Shaping an antibody paratope for a mixed strand-and-helix site on HemY

A binding site that joins exposed strand edges, a greasy patch and a cluster of acidic side chains poses a three-part chemical problem. The strands offer backbone groups that want hydrogen-bonding partners, the patch wants nonpolar side chains that fit it, and the acids want positive charge. One paratope must meet all three demands at once. The target here is the heme biosynthesis protein HemY from a Tissierellia bacterium, possibly a single domain of it, and the binder is an antibody Fv made of VH and VL. Structures and binding effects alike are inferred by computation in this document, not observed by experiment.

Target sequence: MLINTTKETVDEIKKVIEEYPEEGSCVRIFLAGMGCSGPAFGLALDERGEKDLYYESEGQGFVMESSFYEEYGDFNIEYADGGYIVRPVNAPAAFNGCASCAGGCN

Starting binder sequence: VH: QVQLVQSGGGLVQPGGSLRVSCAASGFTFSDYFMDWVRQAPGKGFEWVGRSASQPYGDTTEYAASVRGRFTISRHTSEDLLYLELNTVKTEDTAVYFCARGSGIYGGIVASSIPLDIWGQGTMVTVSS VL: DIQMTQSPSSVSASVGDRVIITCRASQGRSKYLAWYQQKPGRAPRLLIYDASKLQSGVPSRFSGRGSGTEFTLTINSLQPEDFATYYCQQLYRYPLTFGGGTKVEIK

Structure prediction before any mutation:
Amino acid sequence: MLINTTKETVDEIKKVIEEYPEEGSCVRIFLAGMGCSGPAFGLALDERGEKDLYYESEGQGFVMESSFYEEYGDFNIEYADGGYIVRPVNAPAAFNGCASCAGGCN
Amino acid sequence: QVQLVQSGGGLVQPGGSLRVSCAASGFTFSDYFMDWVRQAPGKGFEWVGRSASQPYGDTTEYAASVRGRFTISRHTSEDLLYLELNTVKTEDTAVYFCARGSGIYGGIVASSIPLDIWGQGTMVTVSS
Amino acid sequence: DIQMTQSPSSVSASVGDRVIITCRASQGRSKYLAWYQQKPGRAPRLLIYDASKLQSGVPSRFSGRGSGTEFTLTINSLQPEDFATYYCQQLYRYPLTFGGGTKVEIK
């Protein structure tokens, strides 16, 4: 498992961790939902669990479940324009019935 | 001050369509995940779906029971959340609640996104 | 889907009693559980998030514990206003399923 990030991005993440230390010291990558462009991903504070893969990038620990990694692979994470861009390095498999932006991925 | 006020609902025939609305006030609507949850009369809750916040492209997720029939959308300039119910069935009869997902700070989810603010509920009755 | 089994389905108790409600998930993680209170004809109220953290404005007689797949809500000294139905919700994987509920009746 590889998580590509930058020092600038990790510095922003660590500000949130320092403000909410009881919420976890690792960053979890999770699926927020499905949109027209495919899945959208987010970052959450958490601790490493039994089913998690772990990777340290720029001095920050990142976690995701092994089954999540099997589906989406490695990630790029960048802080830009006041937000986080969280995207898989490789596109996920397509063509599972996502037909309309207005309907989400129904 | 922070509140969700619902409107719409009522009686609809099987196979018909209906829209339920949820008006947000007192918070920055685009920063929050928003959910729909329903409760059939005398029963517990069924999660219907989720609209992610704007940083996640306003993406959606649905329960299997409503996927392909229901659509969650937002009118962001008016702070409105919609649930469009299409091809309705009698088992869709329920009180529909909108709810706000909490715990996002600095663009990061600091908690598990529990539903901290709920609307008053809107009854939808599917009957011939 | 993650199945949520909540017990008991109902309980009758007196003011001042300790009430314990249990929620079991077919799979889960400790951070990803919430507890809600619902009074008849009303919207639910968030009580506990992240399994054990008290929501702002909720009385300290409410507490939550658990990890993995086993979770409890405790009402340490039941008050008349605590007559309600209580629900757990797992927040780990879509769909975000609820327990079947526990009706607390005050004698």

Residues are numbered sequentially along each chain, not by an antibody scheme. In the starting model, VH I108 sits in CDR-H3 against a nonpolar patch formed by the target's I13, V16, L43, A44, L45 and Y84. Beside it, the backbone of VH V109 pairs with the backbone of target L43 and L45. VH Y56 and T59, in and beside CDR-H2, cover target strand residues around A32 to G35 and A40 to G42. VL supplies much of the charge: K31 and K53 form salt bridges with target E23, and R93 with target E65. This starting design is the current lead as the candidates begin.

1. The candidate carries two substitutions, Y to R at position 56 of VH and Y to H at position 32 of VL. Their combined effect on binding is predicted to be detrimental, so the current lead stays. In CDR-H2, Y56 packs on target A32 and G42, whereas R56 only grazes N106. In CDR-L1, H32 keeps the hydrogen bond to target D46 but gives up the packing that Y32 adds. VH Y62 and F70 also lose their contacts with N106. Loss of aromatic surface may contribute, but the pair cannot be separated.

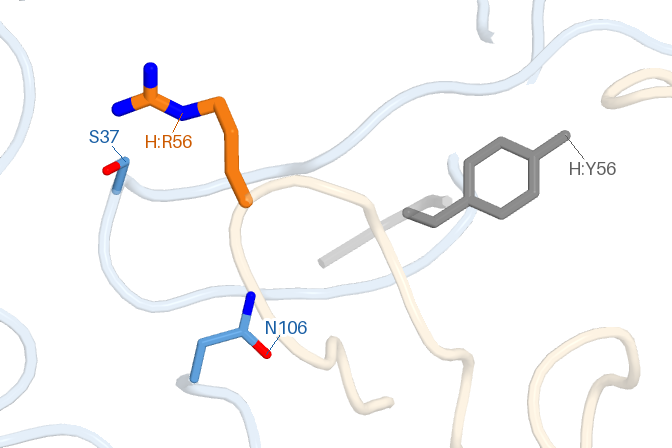
Close-up of VH Y to R at position 56, with the old side chain gray, the new one orange and target residues S37 and N106 blue. Here and below, any dashes link polar atoms that lie close in one sampled model; the discussion ignores those that don't recur across predictions.

2. The substitution is V to P at position 109 of VH. It appears to impair predicted binding to the target severely, and the current lead is kept. V109, in CDR-H3, packs on target F30 and A44 while its backbone hydrogen-bonds with that of L43 and L45. With P109 the model no longer settles on a trustworthy arrangement of the complex. Proline lacks the backbone N–H that other residues have, so it is probably a poor match for this strand-like pairing.

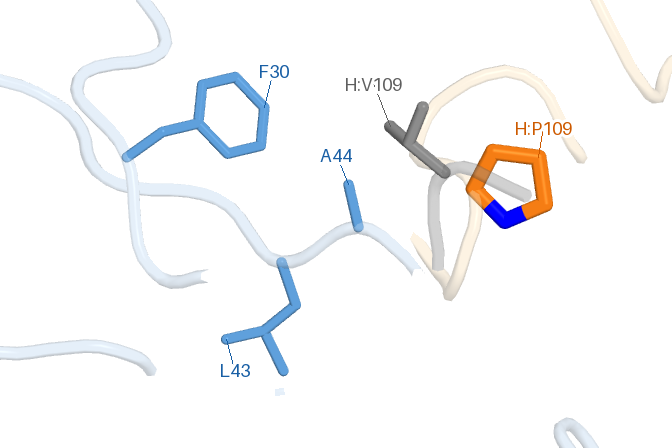
Close-up of VH V to P at position 109, with target residues F30, L43 and A44.

3. The substitution is I to R at position 108 of VH. This variant is predicted to lose a great deal of affinity for the target, and the current lead is unchanged. I108 is the CDR-H3 residue that fills the patch of I13, V16, L43, A44, L45 and Y84. R108 leaves the model without a reliable placement. A likely reason is that a long, charged side chain is costly to bury among nonpolar neighbors.

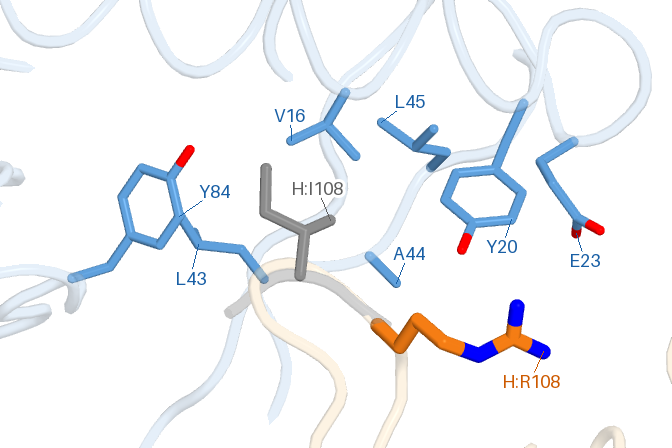
Close-up of VH I to R at position 108, with target residues V16, Y20, E23, L43, A44, L45 and Y84.

4. Entry type: variant. Change: I to L at position 108 of VH. Predicted verdict: strongly destabilizing for binding, so the current lead remains. The substitution is conservative, since leucine is as nonpolar as isoleucine and of the same size, yet the model again finds no dependable pose against the patch that I108 packs on. Greasiness alone therefore seems insufficient here. The different branching of leucine may matter, though the contacts cannot prove it.

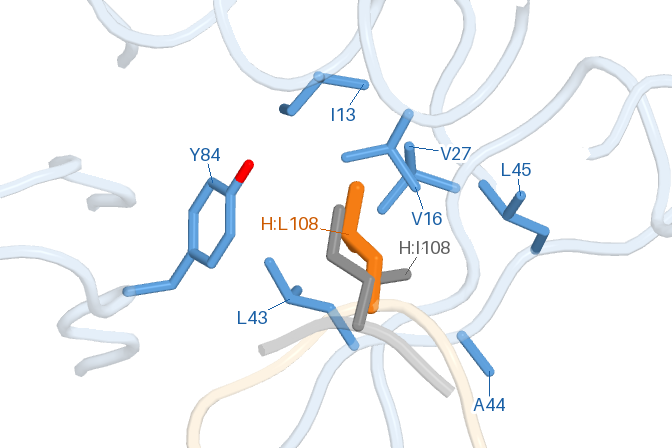
Close-up of VH I to L at position 108, with target residues I13, V16, V27, L43, A44, L45 and Y84.

5. The substitution is S to G at position 53 of VH. In the modelled complex, this variant is predicted to bind more favorably than the current lead, and it becomes the new lead. Position 53 lies in CDR-H2 and has no steady contact with the target either before or after. Elsewhere, some contacts even disappear: VH T59 with A40, VH F70 with N106, and the packing of VL Y32 on D46. The contacts do not explain the gain.

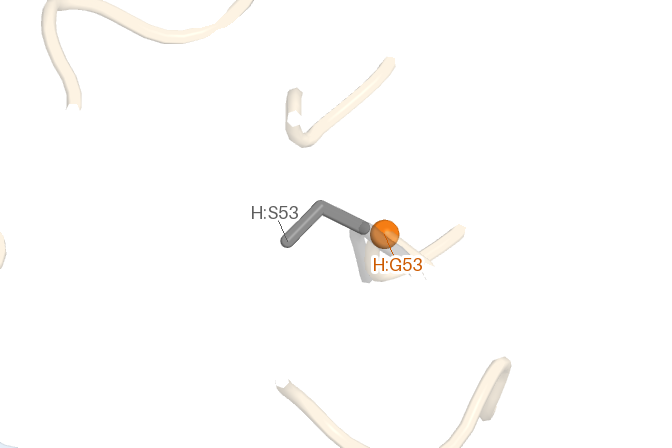
Close-up of VH S to G at position 53, where no target residue is close enough to be drawn.

6. The next candidate, built on the G53 lead, substitutes G to L at position 106 of VH. Here is my read on it: probably a large loss in predicted affinity, so the G53 lead stays. G106, in CDR-H3, makes only glancing contact with target V16 and Y84. L106 brings a bulky nonpolar side chain to that spot, and the model loses confidence in how the partners fit. Added size is the plausible culprit in this version of the loop.

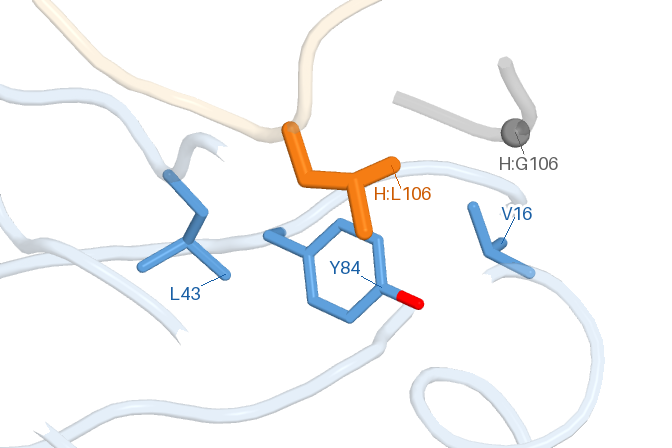
Close-up of VH G to L at position 106, laid onto the earlier design's pose, with target residues V16, L43 and Y84.

7. The substitution is I to Y at position 108 of VH. Its predicted effect on binding is strongly detrimental, and the current lead is retained. The I108 contacts with the nonpolar patch give way to an arrangement the model cannot place with confidence. Tyrosine is aromatic and larger than isoleucine, and it carries a polar hydroxyl, so it is probably a poor replacement in a patch already filled by I108.

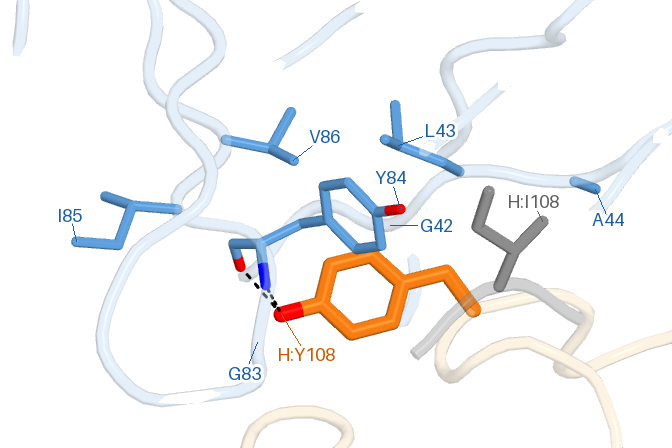
Close-up of VH I to Y at position 108, with target residues G42, L43, A44, G83, Y84, I85 and V86.

8. The candidate combines I to A at position 108 of VH with Y to D at position 92 of VL. Together they appear to impair predicted binding to the target severely, and the current lead stands. A108 is too small to replace what I108 offers the nonpolar patch. In CDR-L3, Y92 hydrogen-bonds to and packs on target E65, and D92 would set a negative charge near that acid. Either change could hurt, and with no confident model of the complex, the blame cannot be divided.

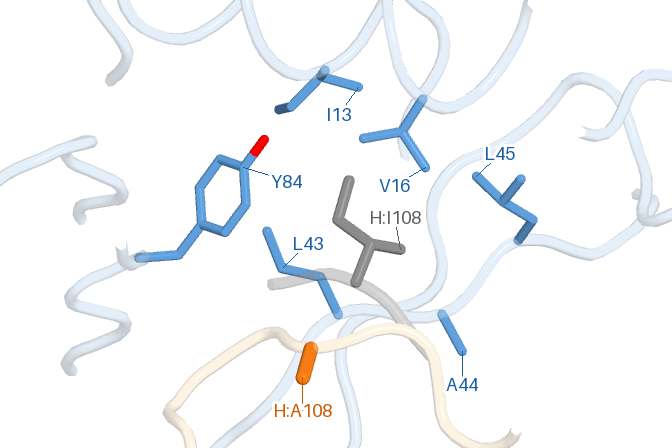
Close-up of VH I to A at position 108, with target residues I13, V16, L43, A44, L45 and Y84.

9. The substitution is G to F at position 106 of VH. The variant is predicted to lose much of its affinity for the target, and the current lead is unchanged. In place of a glycine that merely brushes V16 and Y84, the loop now carries a large aromatic ring, and no credible pose emerges. As with leucine here, bulk probably disturbs the fit in this lead.

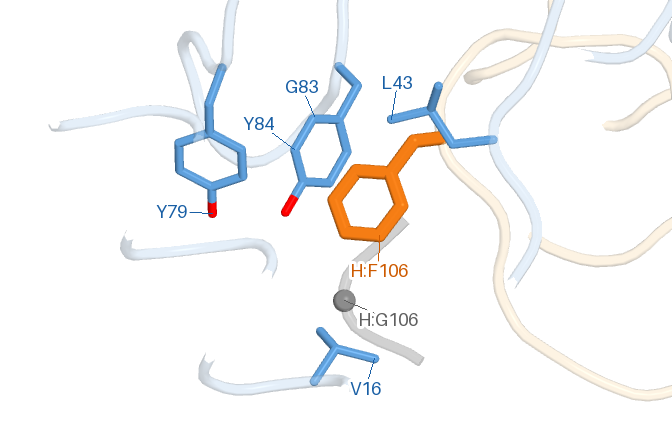
Close-up of VH G to F at position 106, laid onto the earlier design's pose, with target residues V16, L43, Y79, G83 and Y84.

10. Entry type: variant. Change: V to P at position 109 of VH, now tried on the G53 lead. Predicted verdict: strongly destabilizing for binding, so that lead remains. V109 still packs on target F30 and A44 and pairs through its backbone with L43 and L45, and P109 again yields no pose worth trusting. The result matches the one in the starting background, which supports the inference that proline does not suit this pairing.

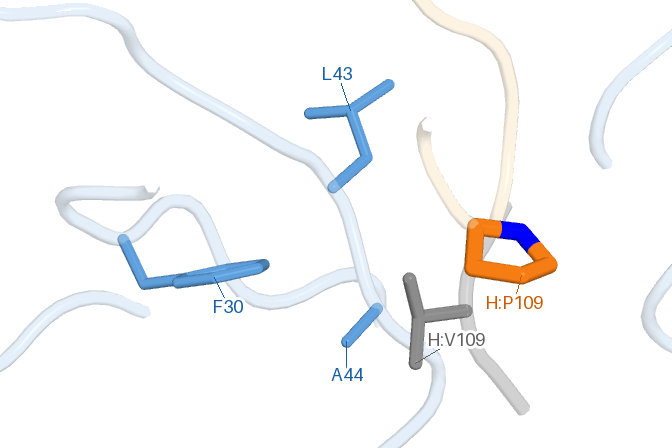
Close-up of VH V to P at position 109, with target residues F30, L43 and A44.

11. The substitution is S to Q at position 102 of VH. In the modelled complex, the variant is predicted to bind about as favorably as the current lead, which is kept. Neither S102 nor Q102 touches the target steadily. Small shifts occur elsewhere: VH S111 gains packing on D46, VL R29 on E65 and VL Y49 on E23, while VH A110 loses its packing on E23. A side chain away from the target plausibly has little direct influence.

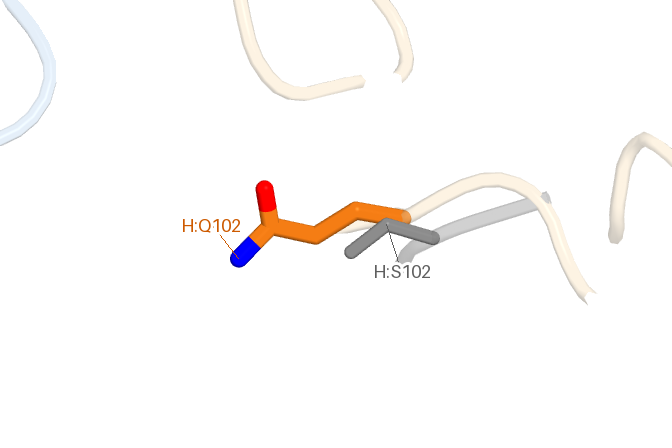
Close-up of VH S to Q at position 102, where no target residue is close enough to be drawn.

12. The substitution is Y to E at position 49 of VL. My read is that it probably makes no real difference to predicted affinity, and the current lead stays. Y49, a framework residue, hydrogen-bonds to target E23, whereas E49 places a like charge near it. VL K53 gains a salt bridge with E22, and VH Y105 packs on E23, but VH Y56 loses its packing on A32 and G42, and VH A110 loses E23. These gains and losses may roughly cancel.

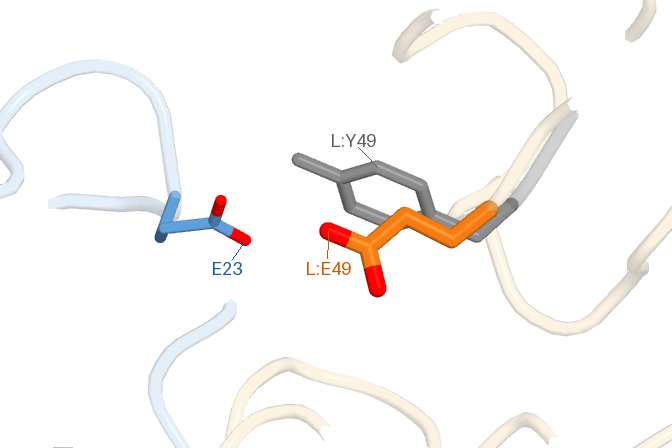
Close-up of VL Y to E at position 49, with target residue E23.

13. The substitution is G to S at position 107 of VH. Its effect on binding is predicted to be detrimental, and the current lead is kept. S107 packs on target Y84, which G107 only brushes, and VH S111 gains packing on D46. Against this, VL R29 loses its salt bridges with D52 and E65. Losing those charge pairs may outweigh the added packing.

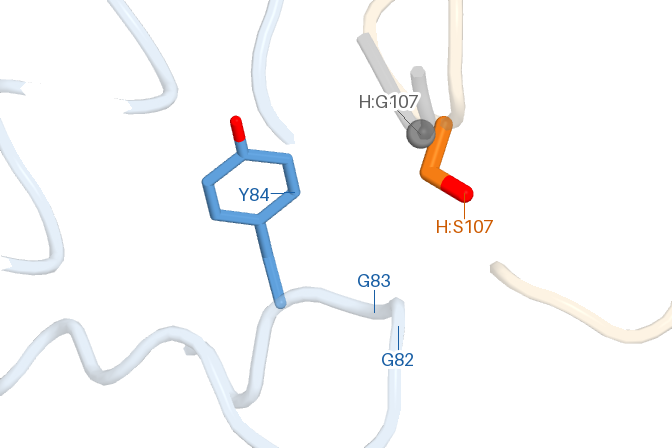
Close-up of VH G to S at position 107, with target residues G82, G83 and Y84.

14. The substitution is A to V at position 110 of VH. It appears to improve predicted binding to the target by a large margin, and it joins G53 in the new lead. A110 packs on target E23, an acid, whereas V110 packs on Y20 and L45. VH A52 and Y56 also gain packing, on A32 and F41, and the T60 backbone bonds with that of M34. Some contacts go, including VL salt bridges from R29 to E65 and from K31 to D46. The larger nonpolar side chain probably suits its new neighbors better.

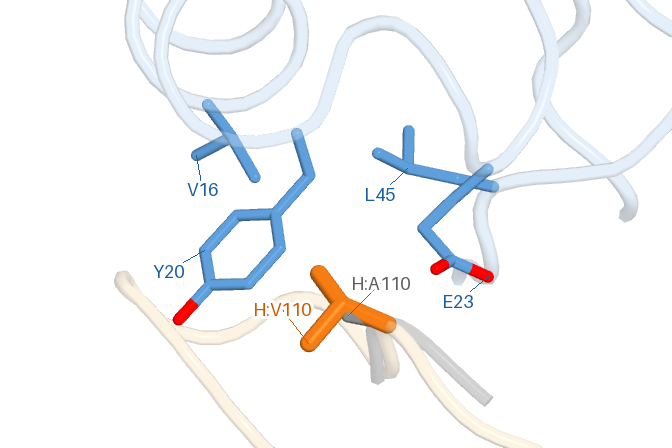
Close-up of VH A to V at position 110, with target residues V16, Y20, E23 and L45.

15. The candidate adds two VH substitutions to the G53 and V110 lead, G to L at position 106 and S to G at position 111. The double variant is predicted to gain affinity for the target and becomes the new lead. L106 packs on V16, a nonpolar match, and the backbone of G111 hydrogen-bonds to E23. VL R29 loses a hydrogen bond to the backbone of E47 and its salt bridge with D52. L106 fared badly alone in the earlier lead, and whether V110, G111 or both make it acceptable here is not resolved.

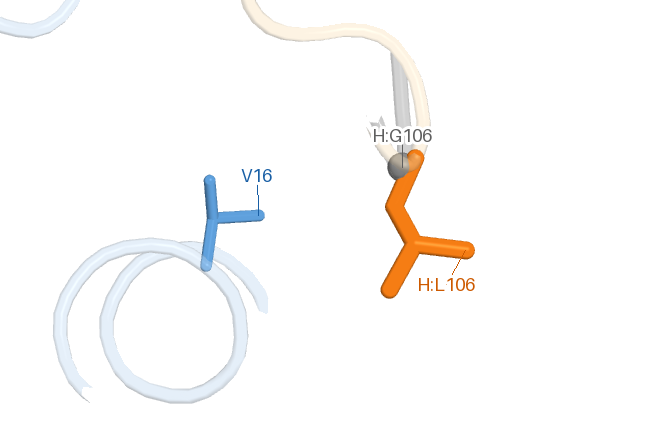
Close-up of VH G to L at position 106, with target residue V16.

This last candidate is the overall best, predicted to bind far better than the starting design, with a confidently modelled interface. It carries G53, L106, V110 and G111 in VH, and its VL is unchanged.

Final binder sequence: VH: QVQLVQSGGGLVQPGGSLRVSCAASGFTFSDYFMDWVRQAPGKGFEWVGRSAGQPYGDTTEYAASVRGRFTISRHTSEDLLYLELNTVKTEDTAVYFCARGSGIYLGIVVGSIPLDIWGQGTMVTVSS VL: DIQMTQSPSSVSASVGDRVIITCRASQGRSKYLAWYQQKPGRAPRLLIYDASKLQSGVPSRFSGRGSGTEFTLTINSLQPEDFATYYCQQLYRYPLTFGGGTKVEIK

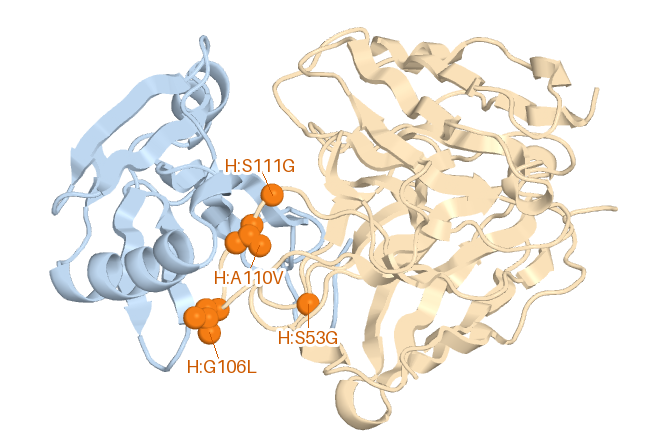
The whole final complex, with the target pale blue, the binder pale orange and the side chains that differ from the start shown as orange spheres.

What this target wants from a binder, so far as the predictions favor it, is a CDR-H3 that closely fits the nonpolar patch and pairs with the strand beside it. At VH position 108, isoleucine is favored: arginine, leucine and tyrosine each fare far worse, and alanine does too, though only alongside a second change. At 109, valine is favored and proline should be avoided. At 110, a compact nonpolar side chain larger than alanine is favored, facing Y20 and L45. Position 106 depends on context: leucine and phenylalanine fail in the earlier lead, yet leucine is accepted beside V110 and G111. At 107, glycine is preferred to serine.

Around this core, VH Y56 covers A32, F41 and G42 in the final model, and keeping an aromatic there looks prudent, though its replacement was tried only together with a change in VL. Glycine at 53 is favored for reasons the contacts do not show. On the VL side, the basic residues K31, K53 and R93 answer the acids E23 and E65, while R29 pairs with D46. These were not varied, so keeping them rests on charge complementarity alone. An added acid near E23 is tolerated at position 49 but brings no predicted benefit. The broad lesson is to match nonpolar with nonpolar and basic with acidic, and to remember that fit within CDR-H3 can overrule both.